Student: Which surface does this nanobody cover on its target, a PPOX class F420-dependent oxidoreductase from Actinomycetota?

The target sequence is: MDTAELLAARTHGVLVTLKRDGRPQLSNVVYHFDGDRILVSVTDDRAKTRNLRRDPRVSFHVTSEDYWTYVVVEGDAELSEVAGDPHDSTVDELVELYRSIQGEHSDWSDFRRAMVAERRVVLRIPVERTYGQV

The starting binder is: ELQLVESGGGLVQAGGSLTVSCAASGDTFDILTMGWSRQAPGKERELVAEITDFFYVNYADTVKGRFTISRDNAKNTLYLQMNSLKPEDTAMYYCAAAGEGSIGGQFDHWGQGTQVTVSG

Modelled complex:
Amino acid sequence: MDTAELLAARTHGVLVTLKRDGRPQLSNVVYHFDGDRILVSVTDDRAKTRNLRRDPRVSFHVTSEDYWTYVVVEGDAELSEVAGDPHDSTVDELVELYRSIQGEHSDWSDFRRAMVAERRVVLRIPVERTYGQV
Amino acid sequence: ELQLVESGGGLVQAGGSLTVSCAASGDTFDILTMGWSRQAPGKERELVAEITDFFYVNYADTVKGRFTISRDNAKNTLYLQMNSLKPEDTAMYYCAAAGEGSIGGQFDHWGQGTQVTVSG
């Protein structure tokens, strides 16, 4: 199994961002790997999002269930615009992110409104550097 | 502090439907993975369904196609729609939440439960 295969096979990882004092903040997240980037849905007002607006450096840890195989992705995060309208490009991206992981939503109109109400943002992590044991 | 209060349980005939709800208090509902677990007398508690803050869902095999979990983040409410109920669905149904940092399926906040009894 190589790095791309591990990233594609898993749906959960640990996002590491840097707090103002430099201490890591770790969050469990659901993600999708599109072949080039790790994609995560976040909200604009969360600490992880605010950390990334100040300092875009990310480490992202993905492991097998038995933890003997793992990879850490290092990169600079990119953040979309905040979802502002149910049909803006951010919400379109969030729809595709949901579809990639879960498939069809039972009510896409309601989903789109929730994205705006929750002020959702797409976090994109380019897979620039990796280390680990694969 | 997060508090979870279930409601909507009751007695229902086999083949019938019932919705149970969970009201959450606190500012963190919209960031939590939420779920329903159930416990029948003399049995271990088992996961029924879970839903993430981004609405990803997972179901126990025994309820797939019959039960639907949903959440309304604006109302801080979690729902479980139960259709085609069977006597073996009789149990105390618990609302649950995973704290930030928890990895899938591990809940650390629980409600008091609501009884669902399926007869006939």

Tutor: It covers a largely hydrophobic patch on the helices between target L94 and E118, plus neighboring strands and the loop residue R46. Every structure and verdict on binding here is predicted from a modeled interface, not measured. Numbering is sequential along each chain, with no antibody scheme.

Student: What happens with I to V at position 31, Y to R at position 56 and I to F at position 103?

Tutor: That variant ranks far worse than the start. Originally, binder I31 rests against target R46, I103 grazes target N28, and Y56 lies among target V30, Y98, I101 and Q102. Arginine's charge may suit that mostly nonpolar site poorly, but the variant cannot be placed reliably and no substitution is isolated.

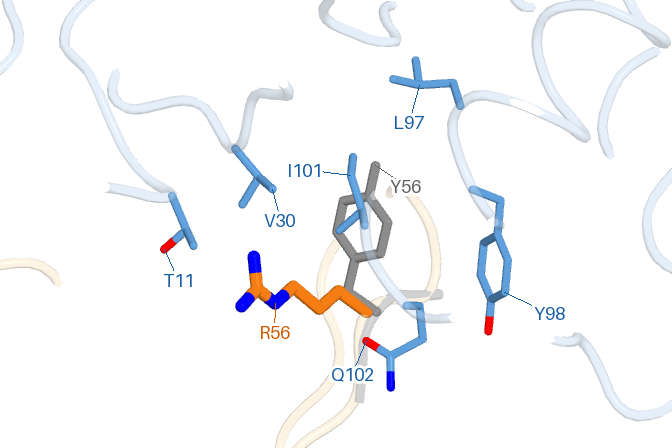
Y to R at position 56, with the old side chain gray, the new one orange, and target residues including V30, Y98 and I101 blue. Throughout, dashed lines are the polar contacts of just the one model drawn; the text goes by what most predictions agree on, which may be fewer bonds.

Student: What about F to T at position 54 with S to Q at position 102?

Tutor: The predicted effect is strongly negative. Binder F54, in CDR2, sits in a pocket of target S41, L94, L97, Y98, F111, M115 and R120, while S102 in CDR3 makes a backbone hydrogen bond to target N28. Threonine probably underfills the pocket, though the new arrangement is uncertain and glutamine may contribute.

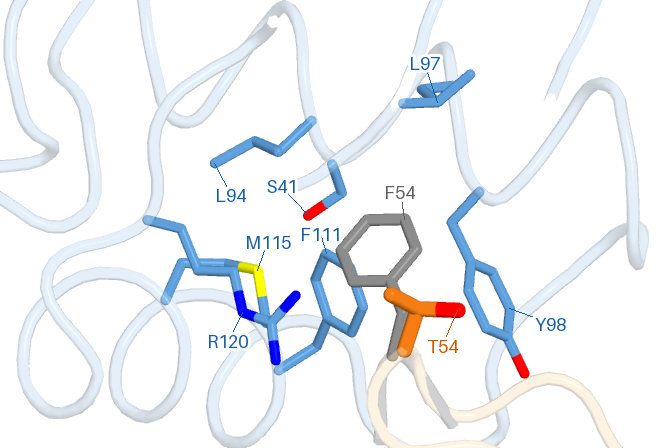
F to T at position 54, overlaid on the earlier pose with target L97, Y98 and F111.

Student: And F to W at position 54 alone?

Tutor: It comes out far behind in the prediction, with no dependable placement. Tryptophan is still aromatic and hydrophobic, so its larger ring presumably fits the pocket badly.

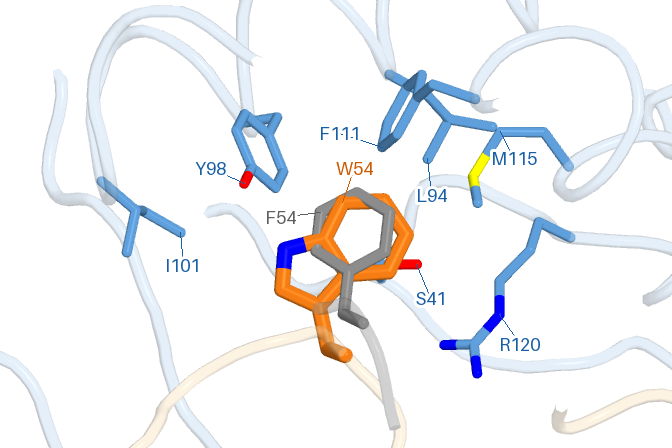
F to W at position 54, near target Y98, F111 and M115.

Student: How does S to D at position 102 fare?

Tutor: It ranks about the same, so the start remains the current lead. The hydrogen bond to target N28 fades to a glancing contact, while binder I103 gains contact with target H12, perhaps compensating.

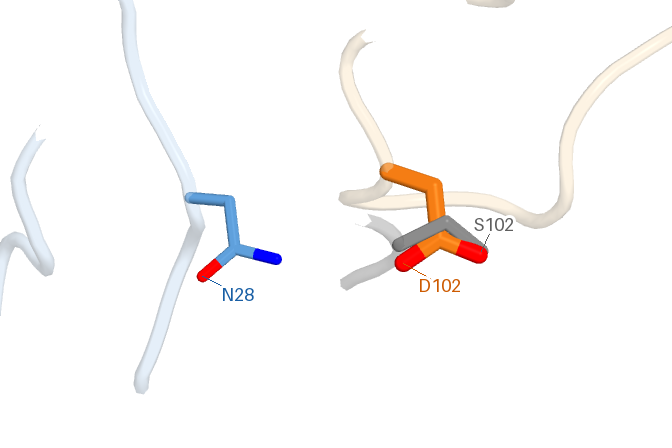
S to D at position 102, beside target N28.

Student: What of S to N at position 102, I to V at position 103 and G to F at position 105?

Tutor: This ranks far better, and all three enter the current lead. Binder N102 keeps the backbone hydrogen bond to target N28, and V103 only brushes that residue, as isoleucine does. Binder F105 lies against target H12 and N28, where glycine has no stable contact. The added packing may help, but the gain belongs to the combination.

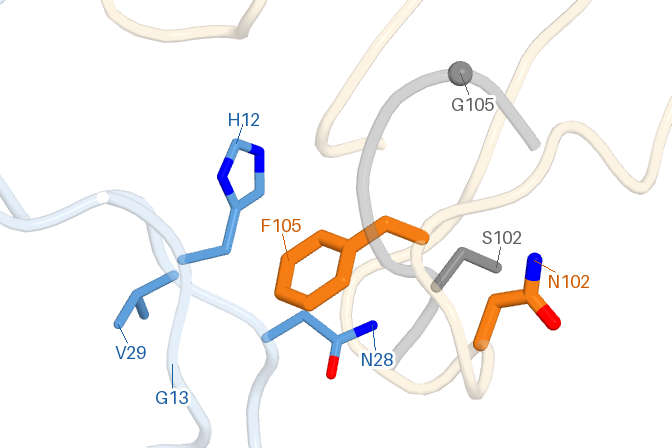
G to F at position 105 and S to N at position 102, overlaid on the new pose with target H12 and N28.

Student: What does F to L at position 54 do?

Tutor: It is predicted to be severely damaging, leaving no trustworthy pose. Leucine is hydrophobic too, which suggests that the pocket around target Y98 and F111 also needs phenylalanine's size and flat shape.

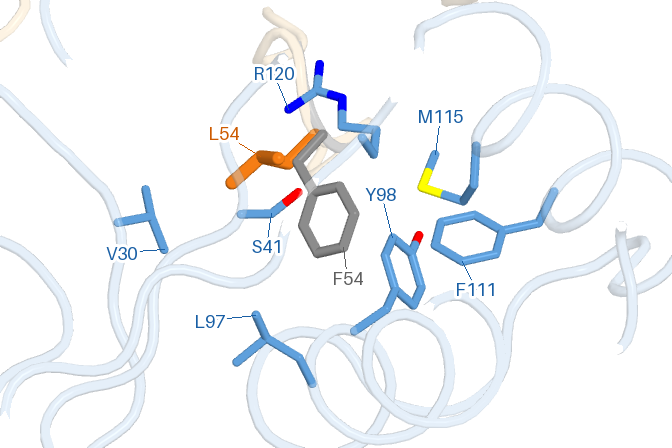
F to L at position 54, near target L97, Y98 and F111.

Student: And D to W at position 30 with F to S at position 105?

Tutor: The pair ranks worse. In the current lead, binder D30 forms a salt bridge with target R46, and F105 contacts target H12 and N28. Neither replacement holds a lasting contact, so either loss could matter.

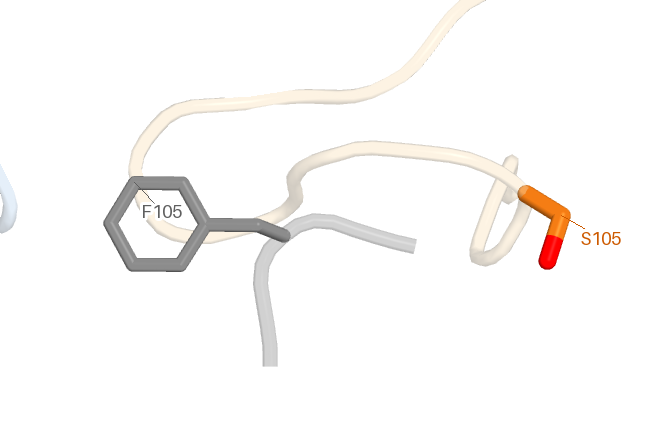
F to S at position 105, with the old binder overlaid on the new pose.

Student: How about Y to L at position 56?

Tutor: It comes out ahead in the prediction and becomes the current lead. Leucine touches the same target residues as tyrosine: V30, Y98, I101 and Q102. The contacts alone do not explain the gain, though a smaller nonpolar side chain may settle there more easily.

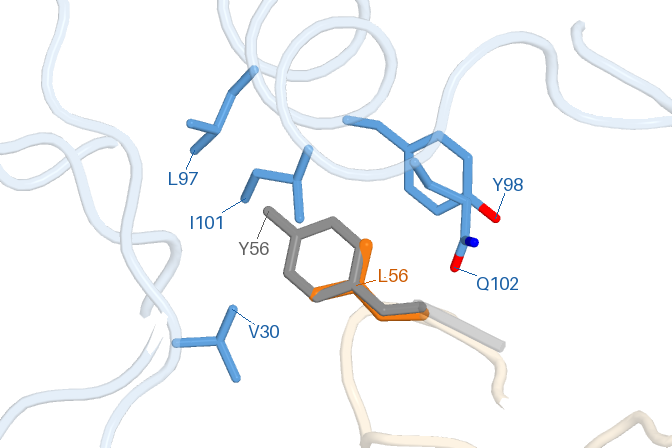
Y to L at position 56, among target V30, Y98, I101 and Q102.

Student: What follows from F to Y at position 54, L to R at position 56 and V to T at position 57?

Tutor: By the model, this variant is far less likely to bind, and its placement is unresolved. It brings a hydroxyl to binder F54's pocket and a charge to L56's site, both plausibly costly to bury. Binder V57 bonds to target Q102 through its backbone, which threonine could in principle preserve. The individual effects cannot be separated.

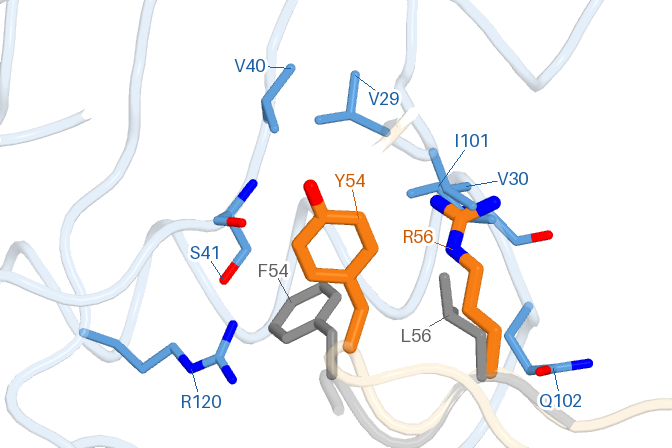
F to Y at position 54 and L to R at position 56, overlaid on the earlier pose with target V30, S41 and I101.

Student: And G to Y at position 101, N to H at position 102 and F to S at position 105?

Tutor: The predicted effect is negative. Binder Y101 gains a hydrogen bond to target Q25, where glycine only skims target N28. However, position 102 loses its bond to N28, and position 105 its contacts with target H12, N28 and V29. Binder E100 also loses a backbone bond to N28 and its salt bridge to target R46, although it gains contact with target S27 and binder D30 pairs with R46. The CDR3 losses seem to outweigh the gains.

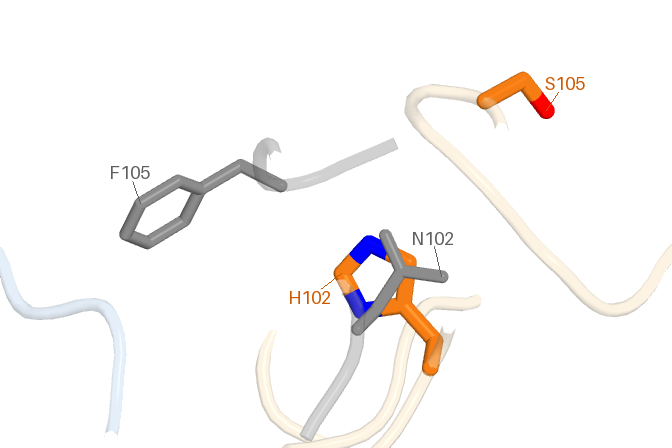
F to S at position 105 and N to H at position 102, with the old binder overlaid on the new pose.

Student: What about F to W at position 55, L to F at position 56 and F to G at position 105?

Tutor: Together they rank far worse. Binder W55 keeps the backbone bond to target Y98 and adds a hydrogen bond to E118, but leaves target M115 and reaches H105 and D110. Binder F56 keeps leucine's partners, while G105 loses the ring's contacts. Two enlarged neighbors may strain the fit of CDR2, but the contacts do not settle the cause.

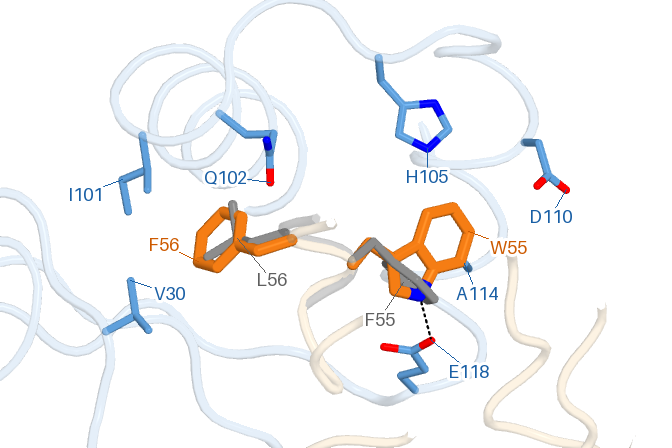
F to W at position 55 and L to F at position 56, near target I101, H105, D110 and E118.

Student: What does F to G at position 105 do alone?

Tutor: It is predicted to be tolerated, ranking about level, and the current lead keeps F105. Its contacts with target H12, N28 and V29 vanish, but binder V103 now lies against N28 and binder F29 makes a backbone hydrogen bond to target R46. The ring appears dispensable here, which points toward positions 55 and 56 in the previous variant.

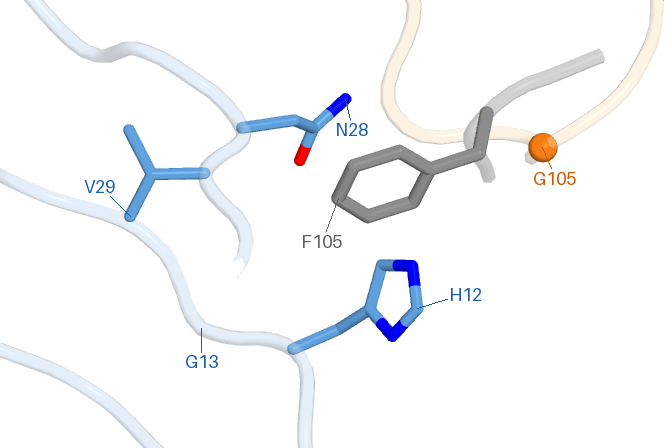
F to G at position 105, beside target H12, G13, N28 and V29.

Student: And F to Y at position 55 with N to S at position 102?

Tutor: The pair is predicted to be advantageous, and both join the current lead. Binder Y55 retains the backbone bond to target Y98 and the packing against F111, A114, M115 and E118, and adds a hydrogen bond to E118. Binder S102 keeps the backbone bond to target N28, and E100 gains contact with target S27. Tyrosine's hydroxyl meeting a carboxylate is a plausible reason, though it is not tested alone.

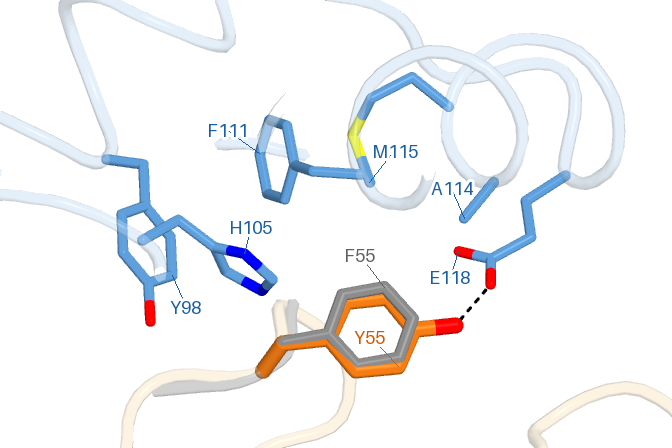
F to Y at position 55, near target Y98, F111, M115 and E118.

Student: How does L to I at position 56 compare?

Tutor: The predicted effect is about neutral, so leucine stays. Isoleucine keeps target Y98, I101 and Q102 but loses V30, a contact that seems to matter little.

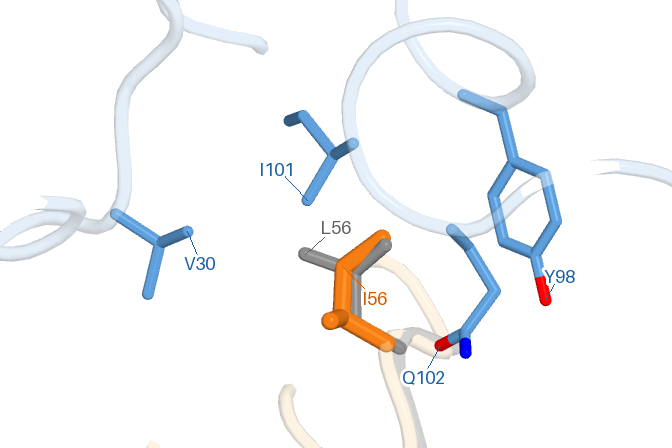
L to I at position 56, with target V30, Y98, I101 and Q102.

Student: What about D to Y at position 53?

Tutor: It comes out behind in the prediction. Binder D53 forms salt bridges with target R46 and R120, plus a backbone hydrogen bond to R120. Tyrosine instead touches target V30 and bonds to its backbone, while binder E100 loses its bridge to R46. A negative charge apparently suits these arginines better.

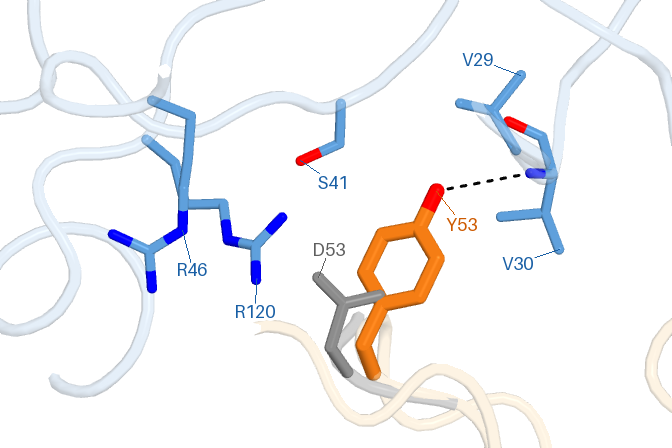
D to Y at position 53, near target V30, R46 and R120.

Student: Which design ranks best overall?

Tutor: The one carrying F to Y at position 55, Y to L at position 56, I to V at position 103 and G to F at position 105, with serine back at position 102. It ranks far better than the start, and its predicted interface is confident.

Its sequence is: ELQLVESGGGLVQAGGSLTVSCAASGDTFDILTMGWSRQAPGKERELVAEITDFYLVNYADTVKGRFTISRDNAKNTLYLQMNSLKPEDTAMYYCAAAGEGSVGFQFDHWGQGTQVTVSG

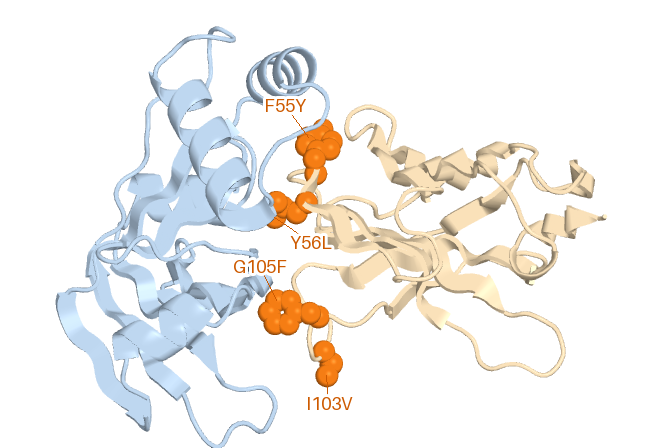
The whole complex, with the target pale blue, the binder pale orange, and side chains that differ from the start as orange spheres.

Student: So what does this target want from a binder?

Tutor: The predictions favor an interface carried by CDR2: aspartate at position 53 for target R46 and R120, phenylalanine at 54 for the hydrophobic pocket, probably tyrosine at 55 for target E118, and leucine or isoleucine at 56. In CDR3, they favor keeping binder E100's salt bridges with target R46 and K48, and the backbone bonds from positions 100 and 102 to target N28, while the ring at 105 appears optional. They argue against shrinking or enlarging binder F54 or replacing D53 with tyrosine, and, less certainly, against arginine at 56 or bulkier rings at 55 and 56 together.